Designing an antibody Fv against an Smr domain-containing protein

The target is an Smr domain-containing protein from Suillus placidus, and the sequence shown may be just one domain of it. Its site is largely helical, with loops alongside, and mixes hydrophobic and charged side chains.

Target sequence: MPVAIGSHERPATRAPEVPVAHVVIDPHEDPKSLRLKATQEGDRMGKCFKERNEAKARNEQQRAKELTHRGEAHRVNMMLLDKEASAKIFQENNQDRRNEVDLHGLYVSEARSYFDISVQGARDRKESSLRVIVGKT

Starting design: VH: QVQLVQSGSELKKPGASVRISCKASGYTFTHYAINWVRQAPGQGLEWMGWILTSAGVTTYAQAFTGRFVFSLDTSVNTAYLQINSLEAGDTAVYYCARENPLLGNALDYWGQGTLVTVSS VL: QSALTQPPSASGSPGQSVTISCTGTSSDVGRYRLVSWYQQHPGSAPKLIIYEVSRRPSGVPDRFSGSKSGNTASLTVSGLQAEDEADYYCSSYATVFGYVFGGGTKLTVL

Structure prediction before any mutation:
């Protein structure tokens, strides 16, 4: 059976809890298209969680549980699409750079994460400086 | 410095479950996904999937959907792999590895591996 | 996804150069610069030696080099030393759902 932590009995072959394999990403897909799809998933997630809160207010616990699962599936899809988009943007912007990292085109939270990792990498290489590019054409 | 330390080897019977831990240290755990990689005896490396440590979001390779479950305890910087309903074909070394987004998502640090042996 | 194709073995004498190929598709090796190489000595975990086709992590000697042309990546080990005897795996990241390894190449130092 699955993890010991509070999980219920599951069949011997557990079906995927979330449709994590259901978002389809074309390896050649443009980052803008991936960002649009992520936004659509985020909107669907938000709708599910609003409906969940309404179901909870009406004491409809089974429907609230179903809406929680659906909302989480959309959150997972959104995050996977954004992860793919940010990887493509970063790779396209940083192919041949030395002591420099170009963060344009990334969301603020993504850019912050890439920045923190870049600073640590430069420290590990004992480099004296790191030039950072944000926002431009 | 950066370390991934895995739990010790396991000897199990078919049908049992096992949980492998992977404790990270020396870096900000939530900035790097953890990947799981299997290597059966005398065989090559097989990617199993990953977990985003910032949000607990998982992706499984097709062969590993079902009996394999990734999880986290971020309070102790630890990733887990649970394998349910063990089969003899699950006998392998299981590795956790850190995915570095600045290195093209390459796996820059690896745990030492955990041998799981499944025999009747 | 299919494994990347590597020769099962390669060999060379000390001081020689050996090149190991890694052939994928236009959806992985041929897509972007997301090819890595890992070295694995017997009984040890893999170690990253090349990322983004041709870059070396800190501490990896410059006698390890990488390149690609089309759907084929190559690892070259020059100035071959006894300690280079190991298994070598290529990998390619295609999408968040598509991570593939090559079948591995056993490098023997004669």
């Amino acid at each position: 059976m699955p993890v010991a932590i509070g999980s219920h009995e599951r069949p011997a072959t557990r079906a995927p809890e979330v449709p994590v394999a259901h978002v389809v990403i074309d390896p050649h897909e443009d980052p803008k298209s991936l960002r649009l799809k992520a936004t659509q998933e985020g909107d669907r997630m938000g709708k599910c969680f609003k409906e969940r809160n309404e179901a909870k207010a009406r004491n409809e616990q089974q429907r609230a549980k179903e809406l929680t699962h659906r909302g989480e599936a959309h959150r997972v899809n959104m995050m996977l699409l954004d992860k793919e988009a940010s990887a493509k943007i970063f790779q396209e912007n940083n192919q041949d750079r030395r002591n420099e990292v170009d963060l344009h085109g990334l969301y603020v939270s993504e850019a912050r994460s890439y920045f923190d990792i870049s600073v640590q990498g430069a420290r590990d290489r004992k480099e004296s400086s790191l030039r950072v590019i944000v926002g431009k054409t | 410095q950066v370390q991934l330390v895995q739990s010790g080897s396991e000897l199990k019977k078919p049908g049992a479950s096992v949980r492998i831990s992977c404790k990270a240290s020396g870096y900000t755990f939530t900035h790097y996904a953890i990947n799981w990689v299997r290597q059966a005896p005398g065989q090559g490396l097989e990617w199993m999937g990953w977990i985003l440590t910032s949000a607990g979001v998982t992706t499984y390779a097709q062969a590993f959907t079902g009996r394999f479950v990734f999880s986290l305890d971020t309070s102790v910087n630890t990733a887990y792999l649970q394998i349910n309903s063990l089969e003899a074909g699950d006998t392998a070394v299981y590795y956790c590895a850190r995915e570095n987004p600045l290195l093209g998502n390459a796996l820059d640090y690896w745990g030492q591996g955990t041998l799981v042996t499944v025999s009747s | 996804q299919s494994a990347l194709t590597q020769p099962p073995s390669a060999s060379g004498s000390p001081g020689q150069s050996v090149t190991i190929s890694c052939t994928g598709t236009s959806s992985d090796v041929g897509r972007y610069r997301l090819v890595s190489w890992y070295q694995q000595h017997p009984g040890s975990a893999p170690k990253l030696i090349i990322y983004e086709v041709s870059r070396r992590p800190s501490g990896v000697p410059d006698r390890f080099s990488g390149s690609k042309s089309g759907n084929t990546a190559s690892l070259t080990v020059s100035g071959l030393q006894a300690e280079d005897e190991a298994d070598y795996y290529c990998s390619s990241y295609a999408t968040v759902f598509g991570y593939v390894f090559g079948g591995g190449t056993k490098l023997t130092v004669l």

All structures and outcomes here are predictions from a model, and none has been checked by experiment. Binder residues carry H: for the heavy chain or L: for the light chain, while target residues have no prefix. Numbering is sequential along each chain rather than by an antibody scheme. Each round alters the working design, the best one so far, and is compared with it.

Round 1. Q: H:Asn100, in CDR-H3, only grazes the target's Ile117. Does H:N100T render the binder less effective at binding the target? A: Yes, it is predicted to be far less effective. No reliable bound structure emerges, which the loss of so slight a contact does not explain. Asparagine may help shape the loop in a way that threonine, branched close to the backbone, cannot. The starting design stays.

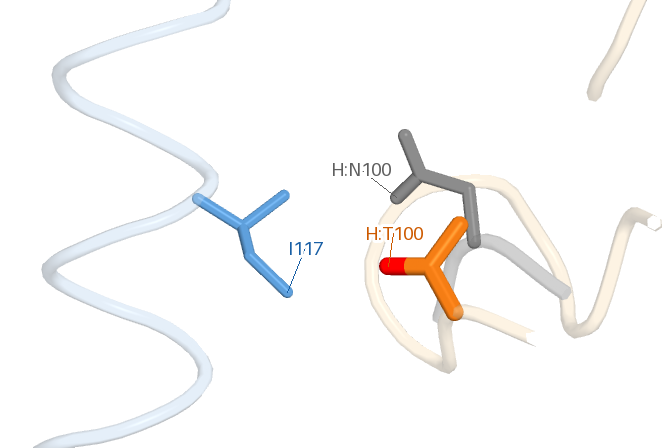
H:N100T beside the target's Ile117, with the old side chain in gray, the new one in orange and target residues in blue. Throughout, dashed lines are the polar contacts of just the one model drawn; the text counts only contacts that most of the models share.

Round 2. Q: H:Ala55 in CDR-H2 rests against Met79, and L:Ser26 in CDR-L1 brushes His28. Suppose H:A55I and L:S26G were introduced together. What would happen to binding? A: It would probably weaken a great deal. The model cannot place this variant on the target with confidence. Isoleucine may be too bulky beside Met79, or glycine may loosen CDR-L1, but the two effects cannot be separated. Neither change is kept.

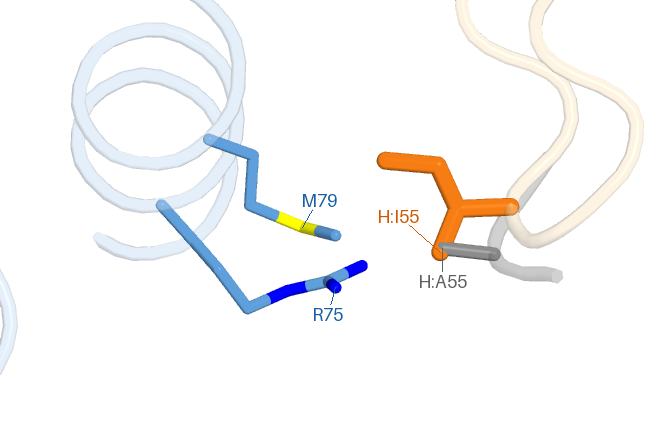
H:A55I with the target's Arg75 and Met79.

Round 3. Q: H:Tyr32 in CDR-H1 lies against Ile117, and L:Ser27 in CDR-L1 against Pro27. Is the variant with H:Y32W and L:S27H worth pursuing for binding? A: No, it is predicted to bind far worse, and its position on the target becomes uncertain. Both changes enlarge a side chain that already meets the target, so crowding is plausible at either place. Both are dropped.

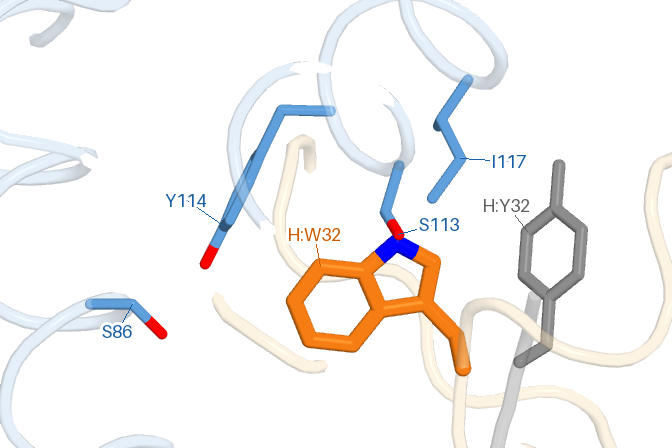
H:Y32W with the target's Ser86, Ser113, Tyr114 and Ile117.

Round 4. Q: L:S27L replaces the same small polar residue, which touches Pro27, with a hydrophobic one. Is this variant an improvement over the working design? A: No, the prediction is that it is probably a step backward, though with some doubt. L:Leu27 still sits against Pro27 and finds no new partner. The extra bulk seems to buy nothing while giving up a hydroxyl that can form hydrogen bonds. Serine stays.

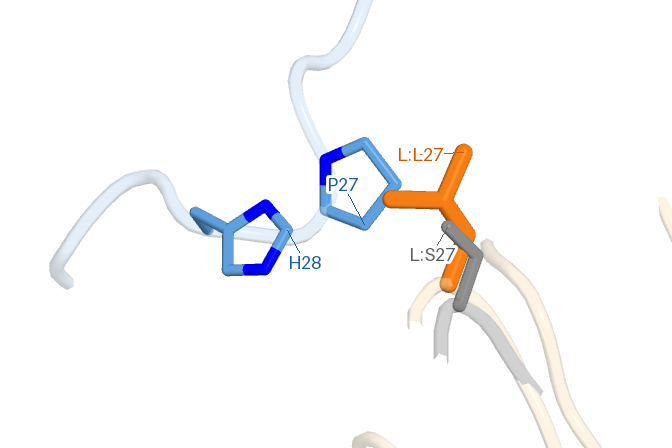
L:S27L with the target's Pro27 and His28.

Round 5. Q: H:Asn105 in CDR-H3 makes only glancing contact with Lys83 and Ala87. Can you tell whether H:N105E damages the interface? A: It likely benefits binding instead. H:Glu105 forms a salt bridge with Lys83, and the binder shifts on the target. Lys83 already pairs with H:Glu99 in the starting design, and the longer, negatively charged side chain presumably complements its positive charge better than neutral asparagine does. The change enters the working design.

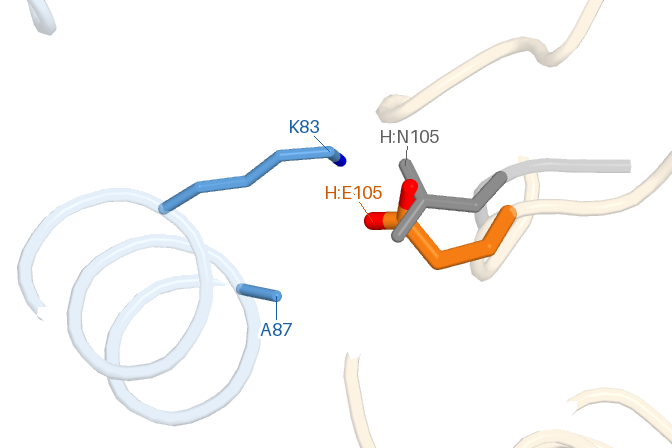
H:N105E with the target's Lys83 and Ala87.

Round 6. Q: H:His31 in CDR-H1 contacts Asp116 and Ile117, while H:Leu102 in CDR-H3 nestles against Phe90, Tyr114, Ile117 and Ser118. Assess whether H:H31G with H:L102P damages binding. A: It does; predicted binding suffers greatly. H:Gly31 barely reaches Ser113 and Ile117, and H:Pro102 keeps Phe90, Tyr114 and Ile117 but loses Ser118. The binder moves, and L:Arg55 loses its hydrogen bond to the Gln95 backbone. Smaller side chains probably cover this patch less well, and proline may also distort the loop, so either change could be responsible. Neither is carried forward.

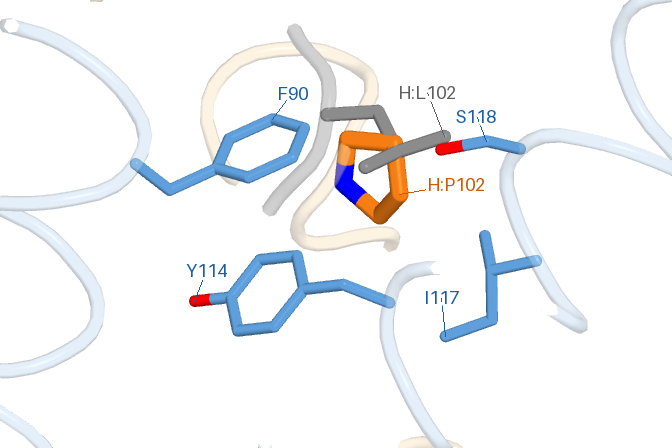
H:L102P with the target's Phe90, Tyr114, Ile117 and Ser118.

Round 7. Q: H:His31 still touches Asp116 and Ile117. Does H:H31N, on its own, make the binder less effective? A: No, it is predicted to be about equally effective. H:Asn31 holds on to Ile117 but not Asp116, and H:Leu102 loses touch with Tyr114. The histidine ring therefore seems dispensable, at least when another polar side chain still reaches Ile117. With nothing gained, histidine stays.

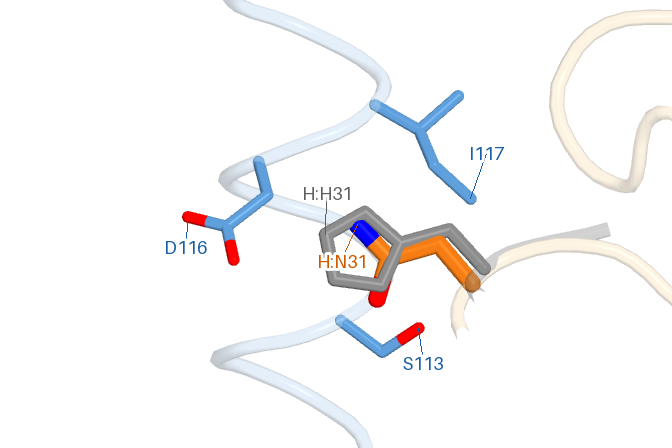
H:H31N with the target's Ser113, Asp116 and Ile117.

Round 8. Q: H:Asn100 lightly touches Ile117, and L:Thr95 in CDR-L3 fits against Ile25, Pro27 and Glu84. Suppose H:N100Y and L:T95M were introduced. How would binding respond? A: It would be expected to weaken sharply, and no dependable complex is modelled. Given round 1, losing H:Asn100 might be enough to cause this, although the longer methionine could also crowd the space that threonine occupies. The working design is unchanged.

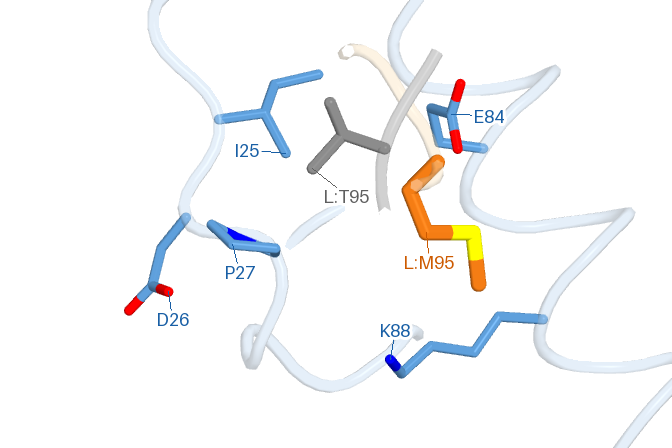
L:T95M with the target's Ile25, Asp26, Pro27, Glu84 and Lys88.

Round 9. Q: L:Val96 in CDR-L3 presses against Lys83 and Glu84, and its backbone hydrogen-bonds to Glu84. Is the L:V96S variant worth pursuing for binding? A: No, it binds far worse in the model, which no longer settles on a convincing arrangement. Serine could in principle make the same backbone bond, so the valine side chain is the likely key. It may cover the nonpolar stems of those charged residues and steady the loop. Valine is retained.

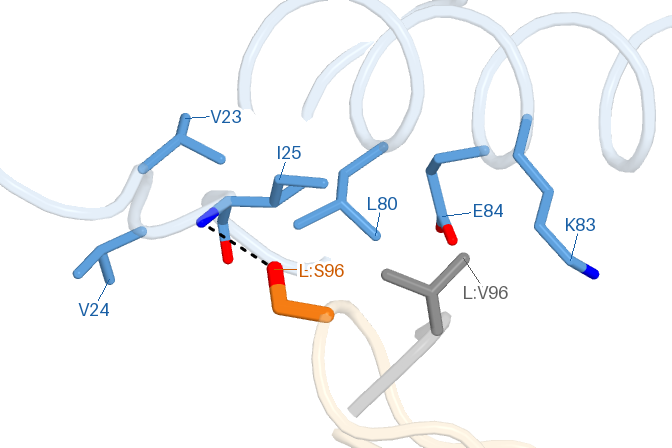
L:V96S with the target's Val23, Ile25, Leu80, Lys83 and Glu84.

Round 10. Q: L:Glu52 in CDR-L2 has no consistent contact with the target. Is the L:E52W variant an improvement over the working design? A: Yes, it is a predicted improvement. L:Trp52 lies against Phe90, Asn94 and Gln95. Its broad ring system can cover both aromatic and amide side chains, so the gain probably comes from burying surface that glutamate leaves unused. The change is carried forward.

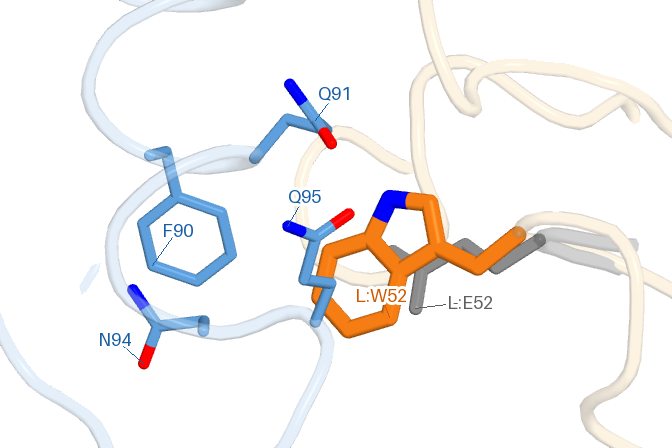
L:E52W with the target's Phe90, Gln91, Asn94 and Gln95.

Round 11. Q: H:Leu52 in CDR-H2 leans on Lys83, and L:Ala94 in CDR-L3 just skims Pro27 and Glu84. Do H:L52M and L:A94F together damage the interface? A: No, they likely benefit binding. H:Met52 contacts Met79 instead of Lys83, and L:Phe94 settles against Pro27, although a backbone hydrogen bond between L:Ser26 and His28 is lost. Flexible methionine suits a hydrophobic neighbour, and aromatic rings often stack well on proline. Either or both may account for the gain, and both join the working design.

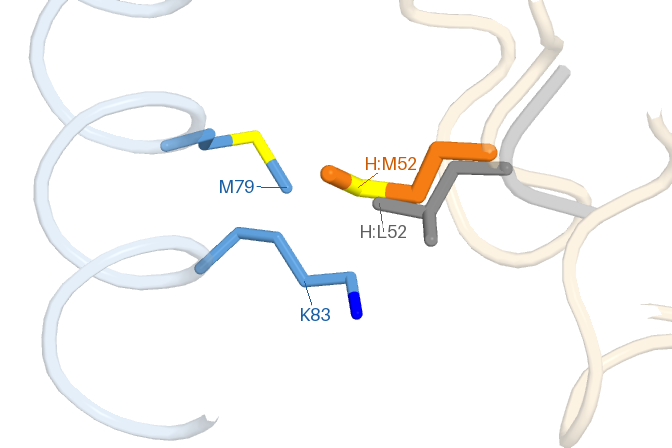
H:L52M with the target's Met79 and Lys83.

Round 12. Q: L:Ser27 now touches Pro27 and hydrogen-bonds to His28. L:Arg55 in CDR-L2 hydrogen-bonds to the backbone of Asn94, Gln95 and Arg97, and lies against Arg98 despite their shared positive charge. Assess whether L:S27H with L:R55T damages binding. A: It does; binding is predicted to suffer. L:His27 contacts and hydrogen-bonds to His28 but leaves Pro27, and L:Thr55 has no lasting contact. L:Arg33 gains a hydrogen bond to Gln95, but L:Arg31 loses its bond to the Pro27 backbone, L:Tyr93 its packing against Glu84, and L:Phe94 its contact with Pro27. Arginine's backbone bonds may outweigh the repulsion from Arg98, or histidine may unsettle the packing around Pro27. Both changes are discarded.

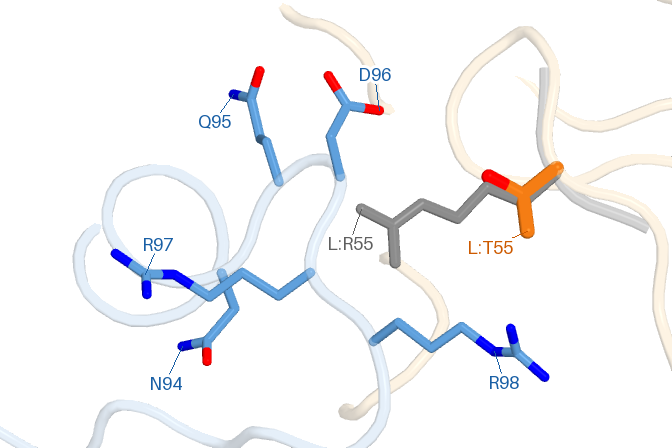
L:R55T with the target's Asn94, Gln95, Asp96, Arg97 and Arg98.

Round 13. Q: H:Glu105 forms a salt bridge with Lys83, and L:Trp52 covers Phe90, Asn94 and Gln95. Do H:E105L and L:W52E render the binder less effective? A: Yes, it is computed to be less effective. H:Leu105 only brushes Lys83 and Ala87, and L:Glu52 again finds no stable partner. H:Met52 picks up Lys83, while L:Arg55 loses its bond to the Arg97 backbone and moves away from Arg98. The result agrees with rounds 5 and 10, since the salt bridge and the aromatic cover both disappear, but the share of each is unknown. Glutamate and tryptophan stay.

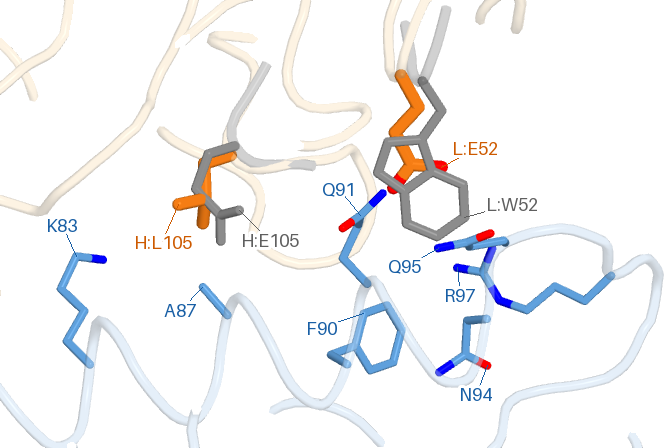
L:W52E and H:E105L with the target's Lys83, Ala87, Phe90, Asn94 and Gln95.

Round 14. Q: H:His31 rests on Asp116 and Ile117, and H:Glu105 pairs with Lys83. Suppose H:H31N and H:E105R were introduced. What would happen to binding? A: It would probably weaken. H:Asn31 touches Ile117 and hydrogen-bonds to Ser113, while H:Arg105 puts a positive charge close to Lys83. H:Met52 gains contact with Lys83, and L:Arg31 loses its bond to the Pro27 backbone. Because H:H31N alone made little difference in an earlier working design, the charge reversal is the likelier cause. Neither change is kept.

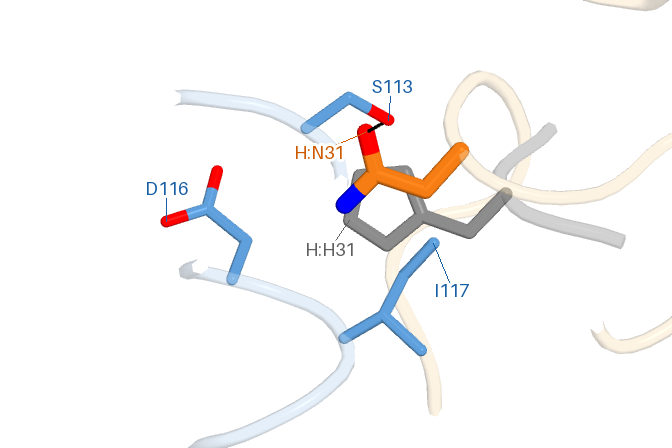
H:H31N with the target's Ser113, Asp116 and Ile117.

The best design overall comes from round 11 and carries H:L52M, H:N105E, L:E52W and L:A94F. It is predicted to bind far better than the starting design, and its interface is modelled with confidence.

Final design: VH: QVQLVQSGSELKKPGASVRISCKASGYTFTHYAINWVRQAPGQGLEWMGWIMTSAGVTTYAQAFTGRFVFSLDTSVNTAYLQINSLEAGDTAVYYCARENPLLGEALDYWGQGTLVTVSS VL: QSALTQPPSASGSPGQSVTISCTGTSSDVGRYRLVSWYQQHPGSAPKLIIYWVSRRPSGVPDRFSGSKSGNTASLTVSGLQAEDEADYYCSSYFTVFGYVFGGGTKLTVL

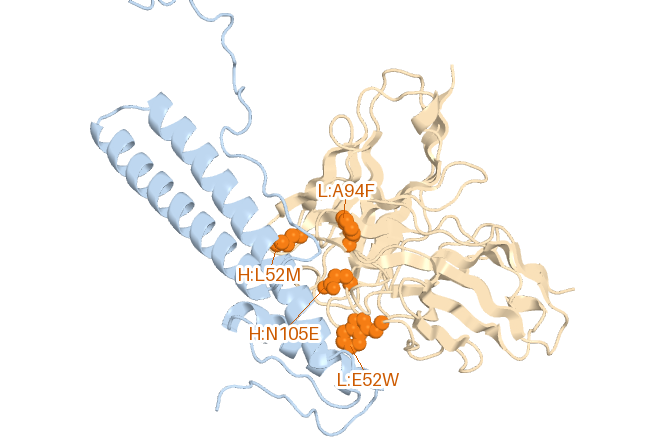
The whole final complex, with the target in pale blue, the binder in pale orange and the side chains that differ from the start as orange spheres.

What does this target want from a binder? The predictions favor negative charge beside Lys83, supplied by H:Glu99 and H:Glu105, and a large aromatic residue at L:52 to cover Phe90, Asn94 and Gln95. These have the clearest support, since H:N105E and L:E52W each help when made alone. H:Met52 against Met79 and L:Phe94 against Pro27 are favored as a pair.

The rest of the modelled interface relies on hydrophobic contact edged by hydrogen bonds. H:Tyr32, H:Pro101 and H:Leu102 gather around Ile117, while H:Trp50, L:Val96 and L:Phe97 meet Leu80. L:Ser27 and L:Arg31 hydrogen-bond to the loop at Pro27 and His28, and L:Arg55 to the backbone from Asn94 to Arg97. H:31 accepts either histidine or asparagine.

The predictions argue against replacing H:Asn100 despite its slight contact, against trading L:Val96 for serine, and against positive charge next to Lys83. Extra bulk at L:27 is probably unhelpful. Larger side chains at H:32, H:55 and L:95, glycine at H:31 or L:26, proline at H:102 and threonine at L:55 also call for caution, though each appears only alongside another change.